# Reshaping a minibinder against a Paenibacillus kinase

The target is a serine/threonine protein kinase from Paenibacillus, or possibly one domain of it. The site is mostly helical and mixes hydrophobic side chains with charged ones.

Target sequence: MEMFHFRGTADVIIARQRGRDIAKAIGFGLVDQTIVAYIISELAVKLHSPLSGRGYMVIRTIAGCREESKLGIEVRLFDQFHGLSRVQVSSLEKLVDDMDVIRDRAHGTVMTFRKWLVSPLHID

Starting minibinder, 72 residues: SFFFLKNKDFADLIEIFQEIYKEIGVKGFIKFVRELLKKASKGLKRFRKFLKDVLREAEEAEKNGKKFFFFQ

Computed backbone of the complex, before any changes:
């Protein structure tokens, strides 16, 4: 839903704060809100390298359609210079529920991170 | 201060922690940092080091009745 281009430090701050706000709004607790902020920060720092000045990030809510009306947050990173690799972000994998890295020779590297909300109000 | 110089790469995360501390108090904040540290994998060395430094400062403030000077 929201796109963030990283041209300077202020862009990282905006994206991090927006990711926190989205996570809070859909019901993530403080720990998970902070994890979302940390993931955005780590990815943005890696994108801000001299080799990735044309990268951007998309942050959006995601929804499952099953019995619990599962909600989550998705962070997608688009690195047009192929400067990032799965190895460079592999440590972040344990902080999220889903992580995927796709390389496209024409459009760059696309990294996707998803964290799903376990809804305590709708436990069945 | 020395804490901020040591952890300058986490300045904006410190701002987030300041908001949380104000909302839930020192005991709640210590619990929050411990839970966050449990989720931080061993490959996240800089992040873990930062969390341990934060935790140490918060625990000292609680024990000694001092203000947690990073979160004033």

All structures and binding effects here, however plausible, are computed predictions and not measurements. Each mutant is made from, and compared with, the best design so far, called the incumbent. Its changes carry forward only if it ranks better.

## Lys67Pro

Q: What does proline do in place of the binder's loop residue Lys67?

A: The ranking stays about the same. Neither residue makes steady contact with the target.

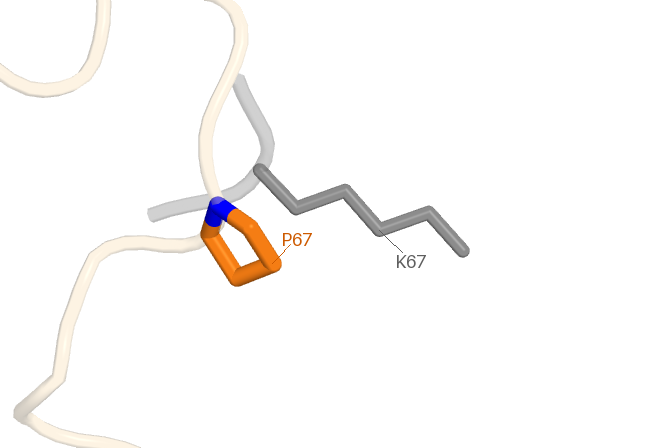
Lys67Pro, with the old side chain gray and the new one orange; target residues, otherwise blue, are too distant to appear. Throughout, dashed lines are the polar contacts of just the one model drawn; the text follows the consensus of the predictions, so the two can differ.

## Glu19Tyr + Phe32Leu

Q: What if helix 1 gains an aromatic ring while helix 2 loses one?

A: The mutant ranks about level with the incumbent. Position 19 trades a salt bridge with target Arg20 for packing against target Gln17. Leu32 keeps target Leu30 and Val31 but loses Thr34.

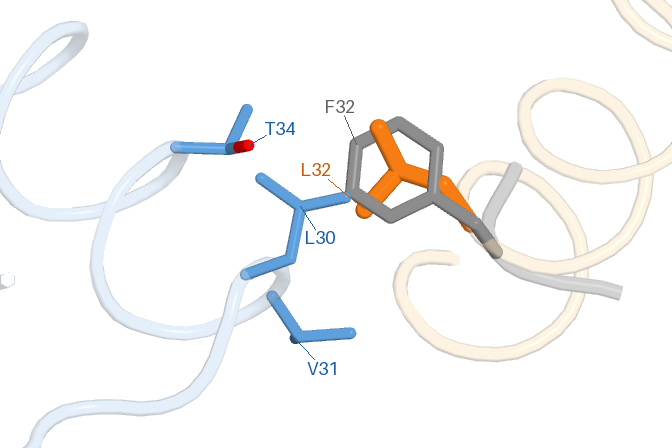
Phe32Leu beside target Leu30, Val31 and Thr34.

## Ile20Trp + Leu36Tyr

Q: How do larger, aromatic side chains fare in helices 1 and 2?

A: They rank far worse. Ile20 rests on target Leu30, and Leu36 on target Thr34 and Ile35, whereas the mutant cannot be placed reliably. Crowding is plausible, from either change or both.

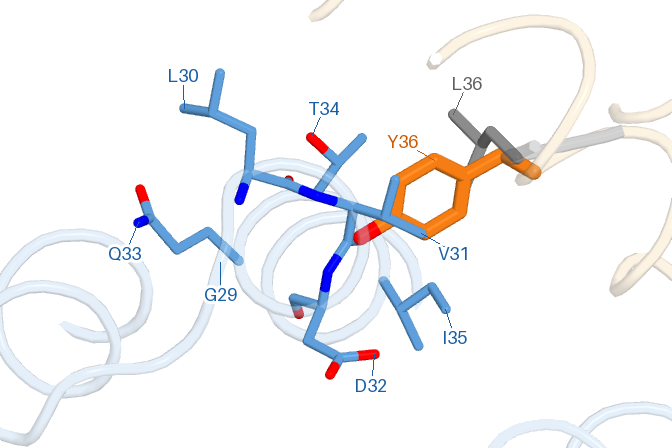
Leu36Tyr, overlaid on the incumbent's pose, near target Val31, Thr34 and Ile35.

## Glu19Trp

Q: What follows when tryptophan replaces Glu19 in helix 1?

A: The modelled interaction gets much weaker. Trp19 lies against target Arg20 but cannot form glutamate's salt bridge, and binder Ser41 loses its hydrogen bond to the backbone of target Ser91. Both losses may contribute.

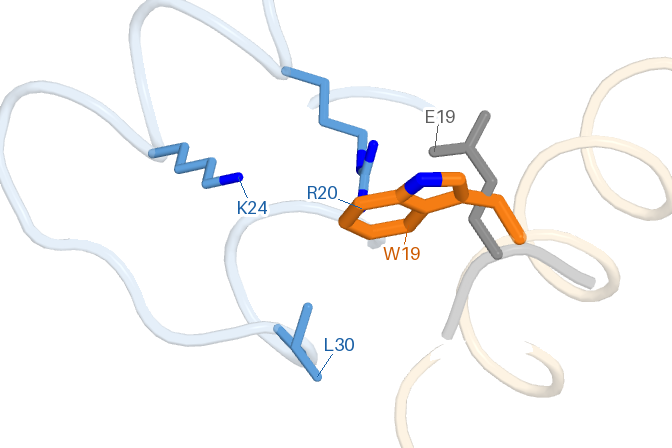
Glu19Trp with target Arg20, Lys24 and Leu30.

## Ile20Leu

Q: Does swapping Ile20 for its isomer matter in helix 1?

A: It is expected to hurt greatly. Both residues meet target Leu30, but binder Asp12, Ile16 and Leu36 lose packing against target Arg16, Arg20 and Thr34, respectively. Other contacts form, so the size of the drop is not readily explained.

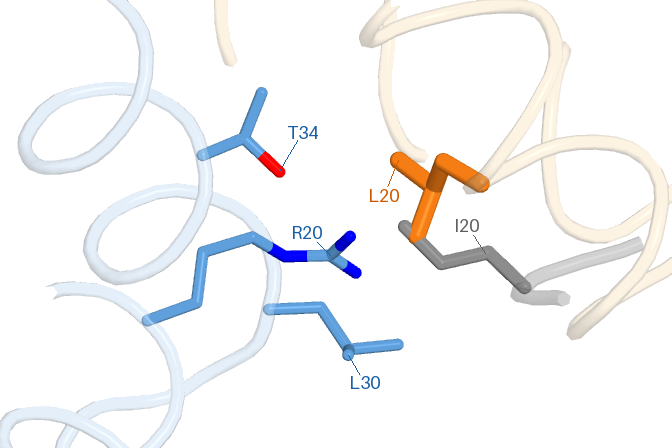
Ile20Leu among target Arg20, Leu30 and Thr34.

## Phe32Ser + Leu44Ser

Q: What happens with serines in helix 2 and the following loop?

A: This mutant is far less likely to bind, by the model. Phe32 covers target Leu30, Val31 and Thr34, while Ser32 only grazes Val31. Position 44 exchanges packing against target Tyr38, Ser91 and Leu95 for a backbone hydrogen bond to Tyr38, which probably cannot repay the lost hydrophobic burial.

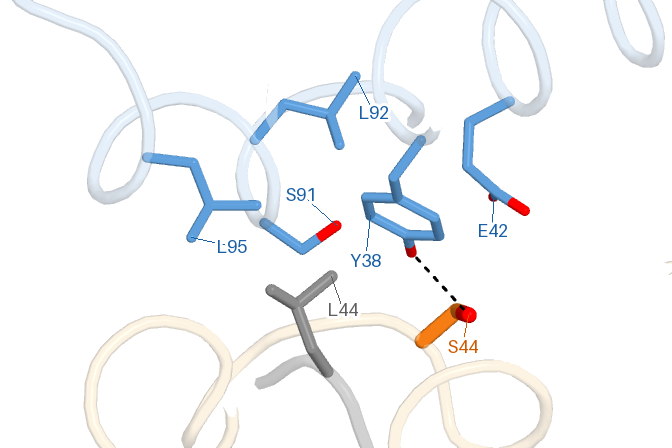
Leu44Ser near target Tyr38, Ser91 and Leu95.

## Leu13His + Glu19Leu

Q: Suppose helix 1 becomes more polar at position 13 and hydrophobic at 19?

A: The pair is computed to be highly unfavorable. In the incumbent, Leu13 brushes target Thr34 and Glu19 pairs with target Arg20. Leucine cannot keep that charge pair, but with no dependable pose the cause stays open.

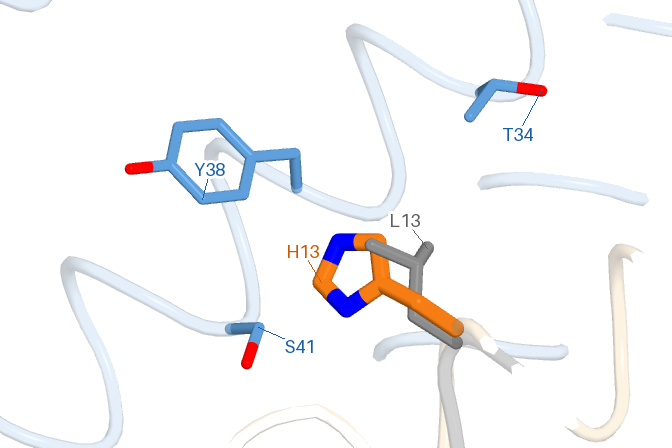
Leu13His, superimposed on the incumbent's pose, with target Thr34, Tyr38 and Ser41.

## Ile20Ala + Glu60Lys

Q: What about a smaller residue in helix 1 and a reversed charge in helix 3?

A: The ranking hardly moves. Alanine still reaches target Leu30, and binder Leu36 gains contact with target Val31, perhaps offsetting the lost bulk. Position 60 has no steady partner on the target either way.

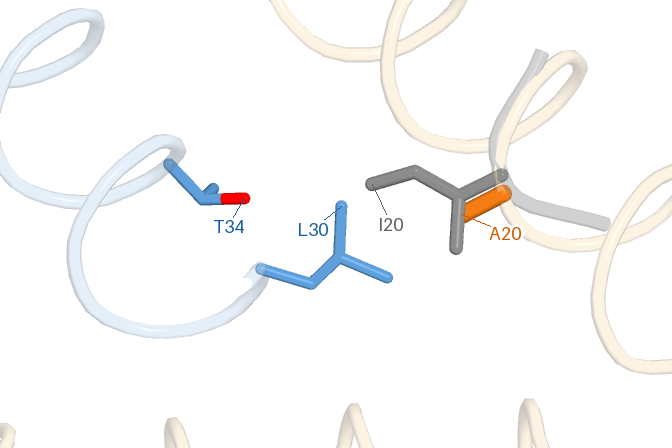
Ile20Ala beside target Leu30 and Thr34.

## Ile14Leu

Q: How does helix 1 respond to leucine at position 14?

A: The change is computed to be roughly neutral. Neither isomer engages the target steadily. Binder Ser41 loses its hydrogen bond to target Ser91, suggesting that this bond alone matters little.

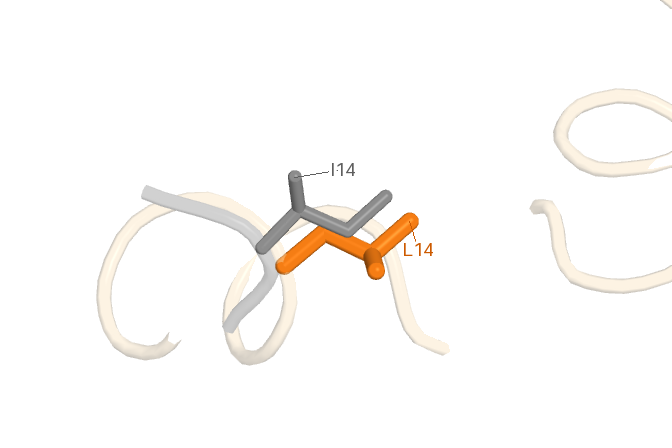
Ile14Leu, with no target residue near enough to draw.

## Glu19Lys + Glu35Asn

Q: What comes of replacing a glutamate in each of helices 1 and 2?

A: The modelled interaction gets weaker. Lys19 loses the salt bridge to target Arg20, whose like charge may repel it, and binder Leu44 leaves target Tyr38. Position 35 only skims target Val31, before and after.

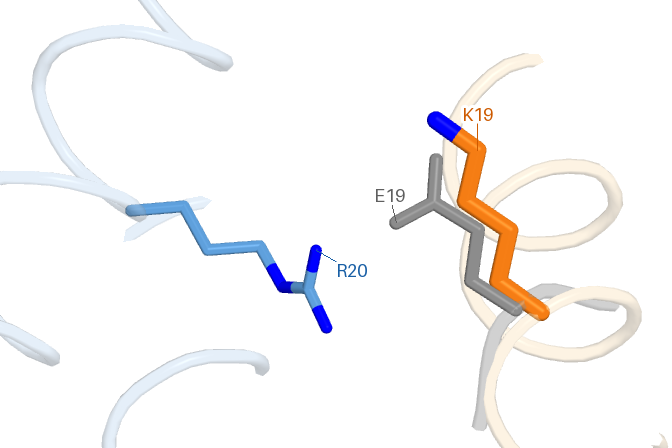
Glu19Lys with target Arg20.

## Phe32Ala + Leu44Ile

Q: How does alanine in helix 2 combine with isoleucine in the loop?

A: The combination ranks worse. Ala32 retains only a faint touch on target Val31, while Ile44 keeps target Leu95 and trades Tyr38 and Ser91 for Lys94. Uncovering the hydrophobic patch beneath Phe32 may be the cost, though neither change is isolated.

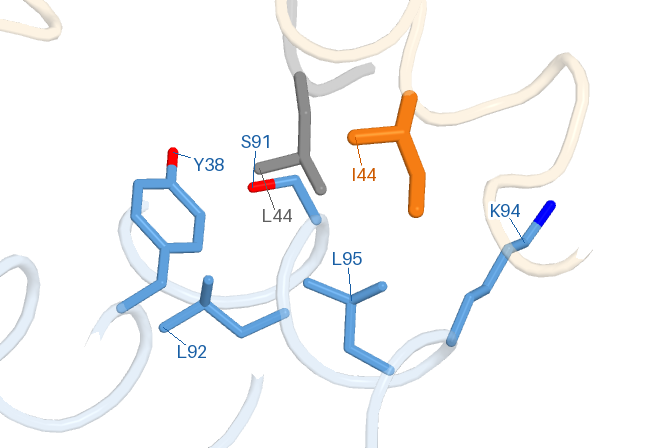
Leu44Ile near target Tyr38, Ser91, Lys94 and Leu95.

## Ser1Asn + Ile20Thr

Q: What do asparagine at the N-terminus and threonine in helix 1 bring?

A: Together they are expected to hurt. Position 1 has no lasting target contact in either form, and Thr20 scarcely reaches target Leu30. Its hydroxyl may suit that nonpolar neighbor less than isoleucine or alanine does.

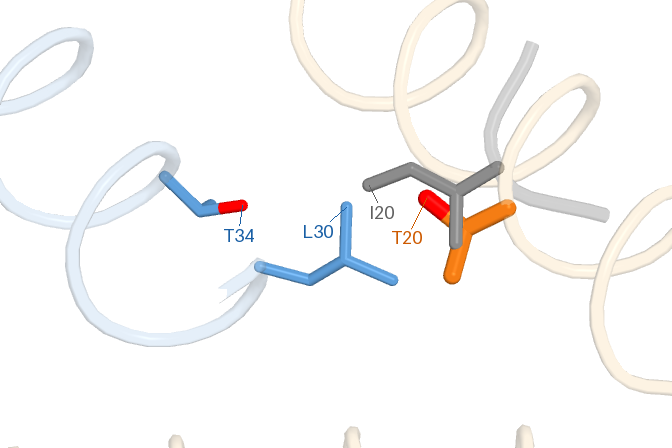
Ile20Thr beside target Leu30 and Thr34.

## Glu19Tyr

Q: How does tyrosine at position 19 of helix 1 fare alone?

A: It ranks far worse. The salt bridge with target Arg20 gives way to a glancing contact, and binder Leu44 loses target Tyr38. The same tyrosine is tolerated alongside Phe32Leu, where it lies against target Gln17, so the cost of losing Glu19 seems to depend on context.

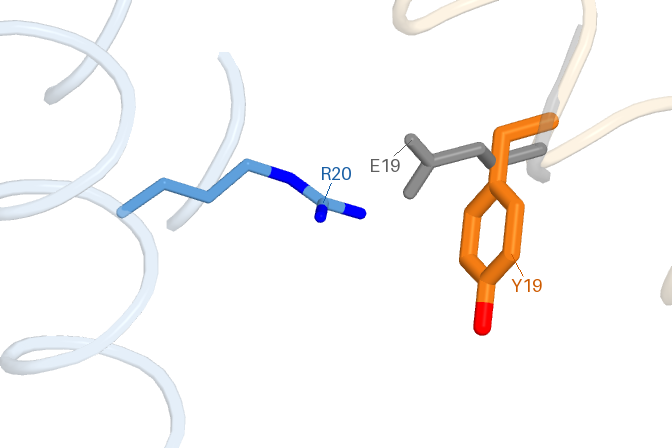
Glu19Tyr with target Arg20.

## Ile16Tyr + Leu36Trp

Q: What if rings replace Ile16 in helix 1 and Leu36 in helix 2?

A: Binding becomes much less likely, by the model. Ile16 lies along target Arg16 and Arg20, and Leu36 against target Thr34 and Ile35. The mutant has no trustworthy placement, so a lack of room is only an inference.

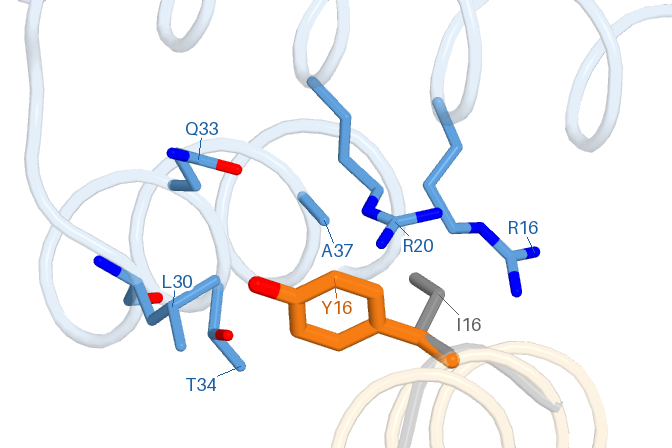
Ile16Tyr, overlaid on the incumbent's pose, near target Arg16, Arg20, Thr34 and Ala37.

## Asn64Lys

Q: Does a positive charge at position 64 of helix 3 make a difference?

A: The mutant ranks much like the incumbent. Neither asparagine nor lysine holds a contact with the target.

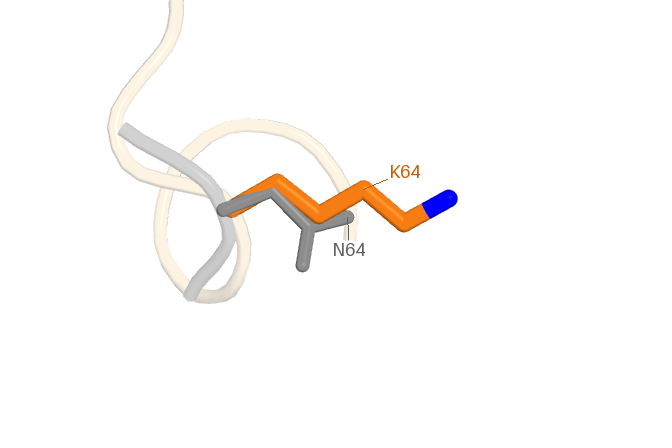
Asn64Lys, with no target residue within drawing range.

## Ala40Tyr + Phe47Met

Q: What results from adding a ring to helix 2 and removing one from helix 3?

A: The modelled interaction gets stronger, and this mutant becomes the incumbent. Where Ala40 hardly reaches target Leu95, Tyr40 packs against target Val31, Ile35 and Leu95 and hydrogen-bonds to Asp32 and Lys115. Met47 keeps little of phenylalanine's contact with target Tyr38. Tyrosine's ring and hydroxyl seem suited to a hydrophobic patch with a charged rim, but the two changes are not tested separately.

The pose also shifts. Binder Asp12 loses its salt bridge with target Arg16, hydrogen-bonds to target Ser41 and sits near the like charge of target Glu42.

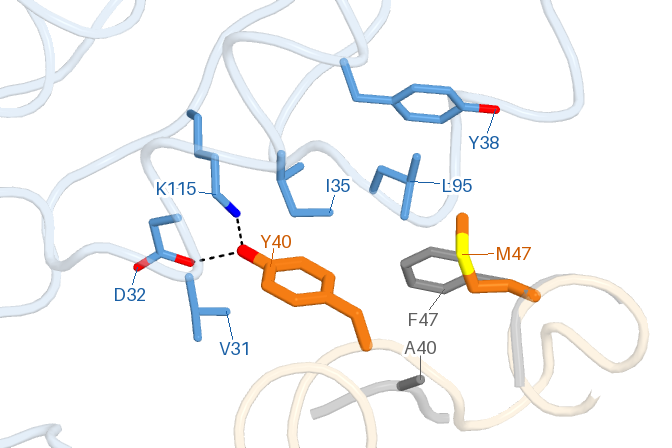
Ala40Tyr + Phe47Met, with the old binder laid onto the new pose, among target Val31, Asp32, Ile35, Tyr38, Leu95 and Lys115.

## Glu19Arg + Gly43Leu

Q: On this incumbent, what do arginine in helix 1 and leucine in the loop do?

A: They are computed to be strongly unfavorable. The incumbent's Glu19 now pairs with target Arg16, and Gly43 lightly touches target Lys94. Charge repulsion or loop strain could be responsible, but no reliable pose emerges to decide.

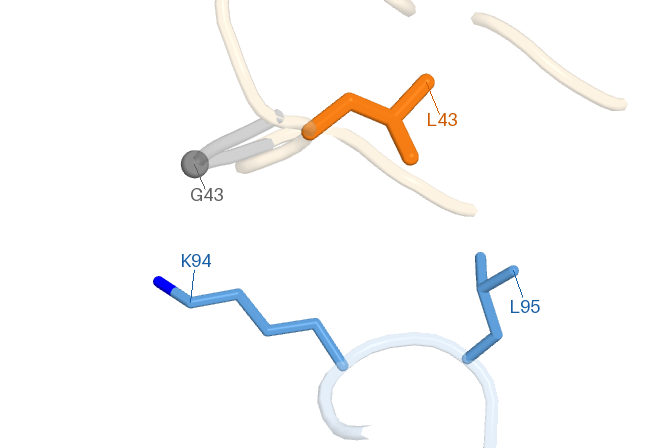
Gly43Leu, superimposed on the incumbent's pose, beside target Lys94 and Leu95.

## Asp12Glu

Q: What happens when the acid at position 12 of helix 1 grows by one carbon?

A: The change is expected to help, and it is kept. Glu12 retains packing against target Tyr38 and Ser41, adds Glu42 and Val45, and exchanges the hydrogen bond to target Ser41 for a salt bridge with target Arg16. The extra reach probably restores that charge pair in the shifted pose.

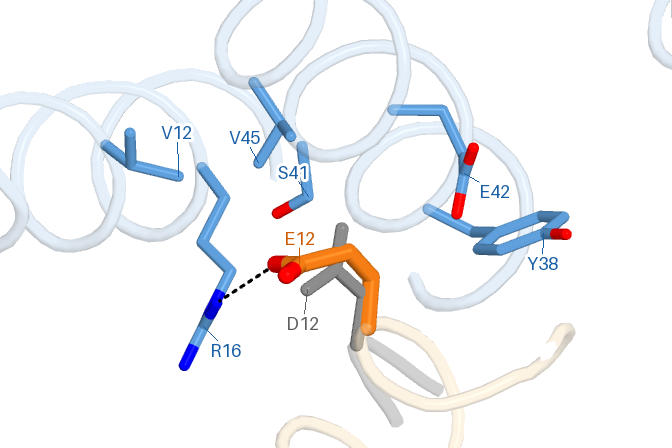
Asp12Glu among target Arg16, Tyr38, Ser41, Glu42 and Val45.

## Asp12Glu + Ala40Tyr + Phe47Met

The best design carries these three changes. It ranks far better than the start, and its interface is predicted with confidence.

Final sequence: SFFFLKNKDFAELIEIFQEIYKEIGVKGFIKFVRELLKKYSKGLKRMRKFLKDVLREAEEAEKNGKKFFFFQ

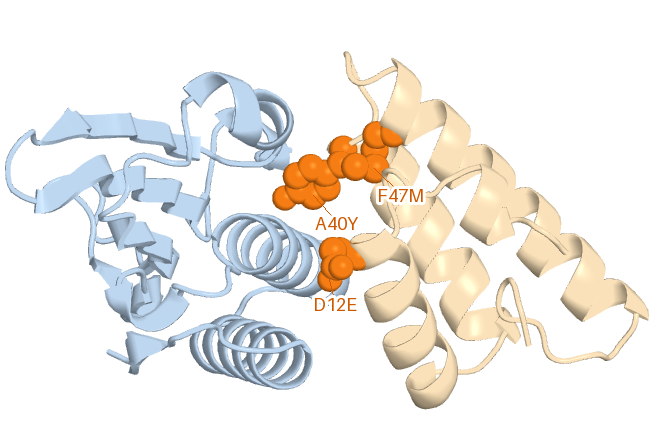
The whole final complex, target pale blue and binder pale orange, with the side chains changed from the start as orange spheres.

## What this target wants from a binder

Along helix 1, the predictions favor acids facing the target's arginines: Glu12 and Glu19 pair with target Arg16, and Glu23 with target Arg20. Beside them, hydrophobic Leu13, Ile16, Phe17 and Ile20 cover target Leu30, Thr34, Ala37 and Tyr38.

On helix 2, they favor hydrophobic residues at 32 and 36 over target Leu30, Val31, Thr34 and Ile35. Binder Lys39 pairs with target Asp32, and Tyr40, introduced with Met47, both packs and hydrogen-bonds at the edge of that patch. Binder Gly43, Leu44 and Met47 extend the interface to target Lys94 and Leu95.

The predictions generally disfavor replacing Glu19. Mutants with very small residues at 32, or aromatics at 16, 20 or 36, also rank worse, although each carries a second change. At position 20, even leucine is computed to be highly unfavorable, so a similar side chain is no guarantee of a similar result. Changes confined to positions away from the interface make little predicted difference.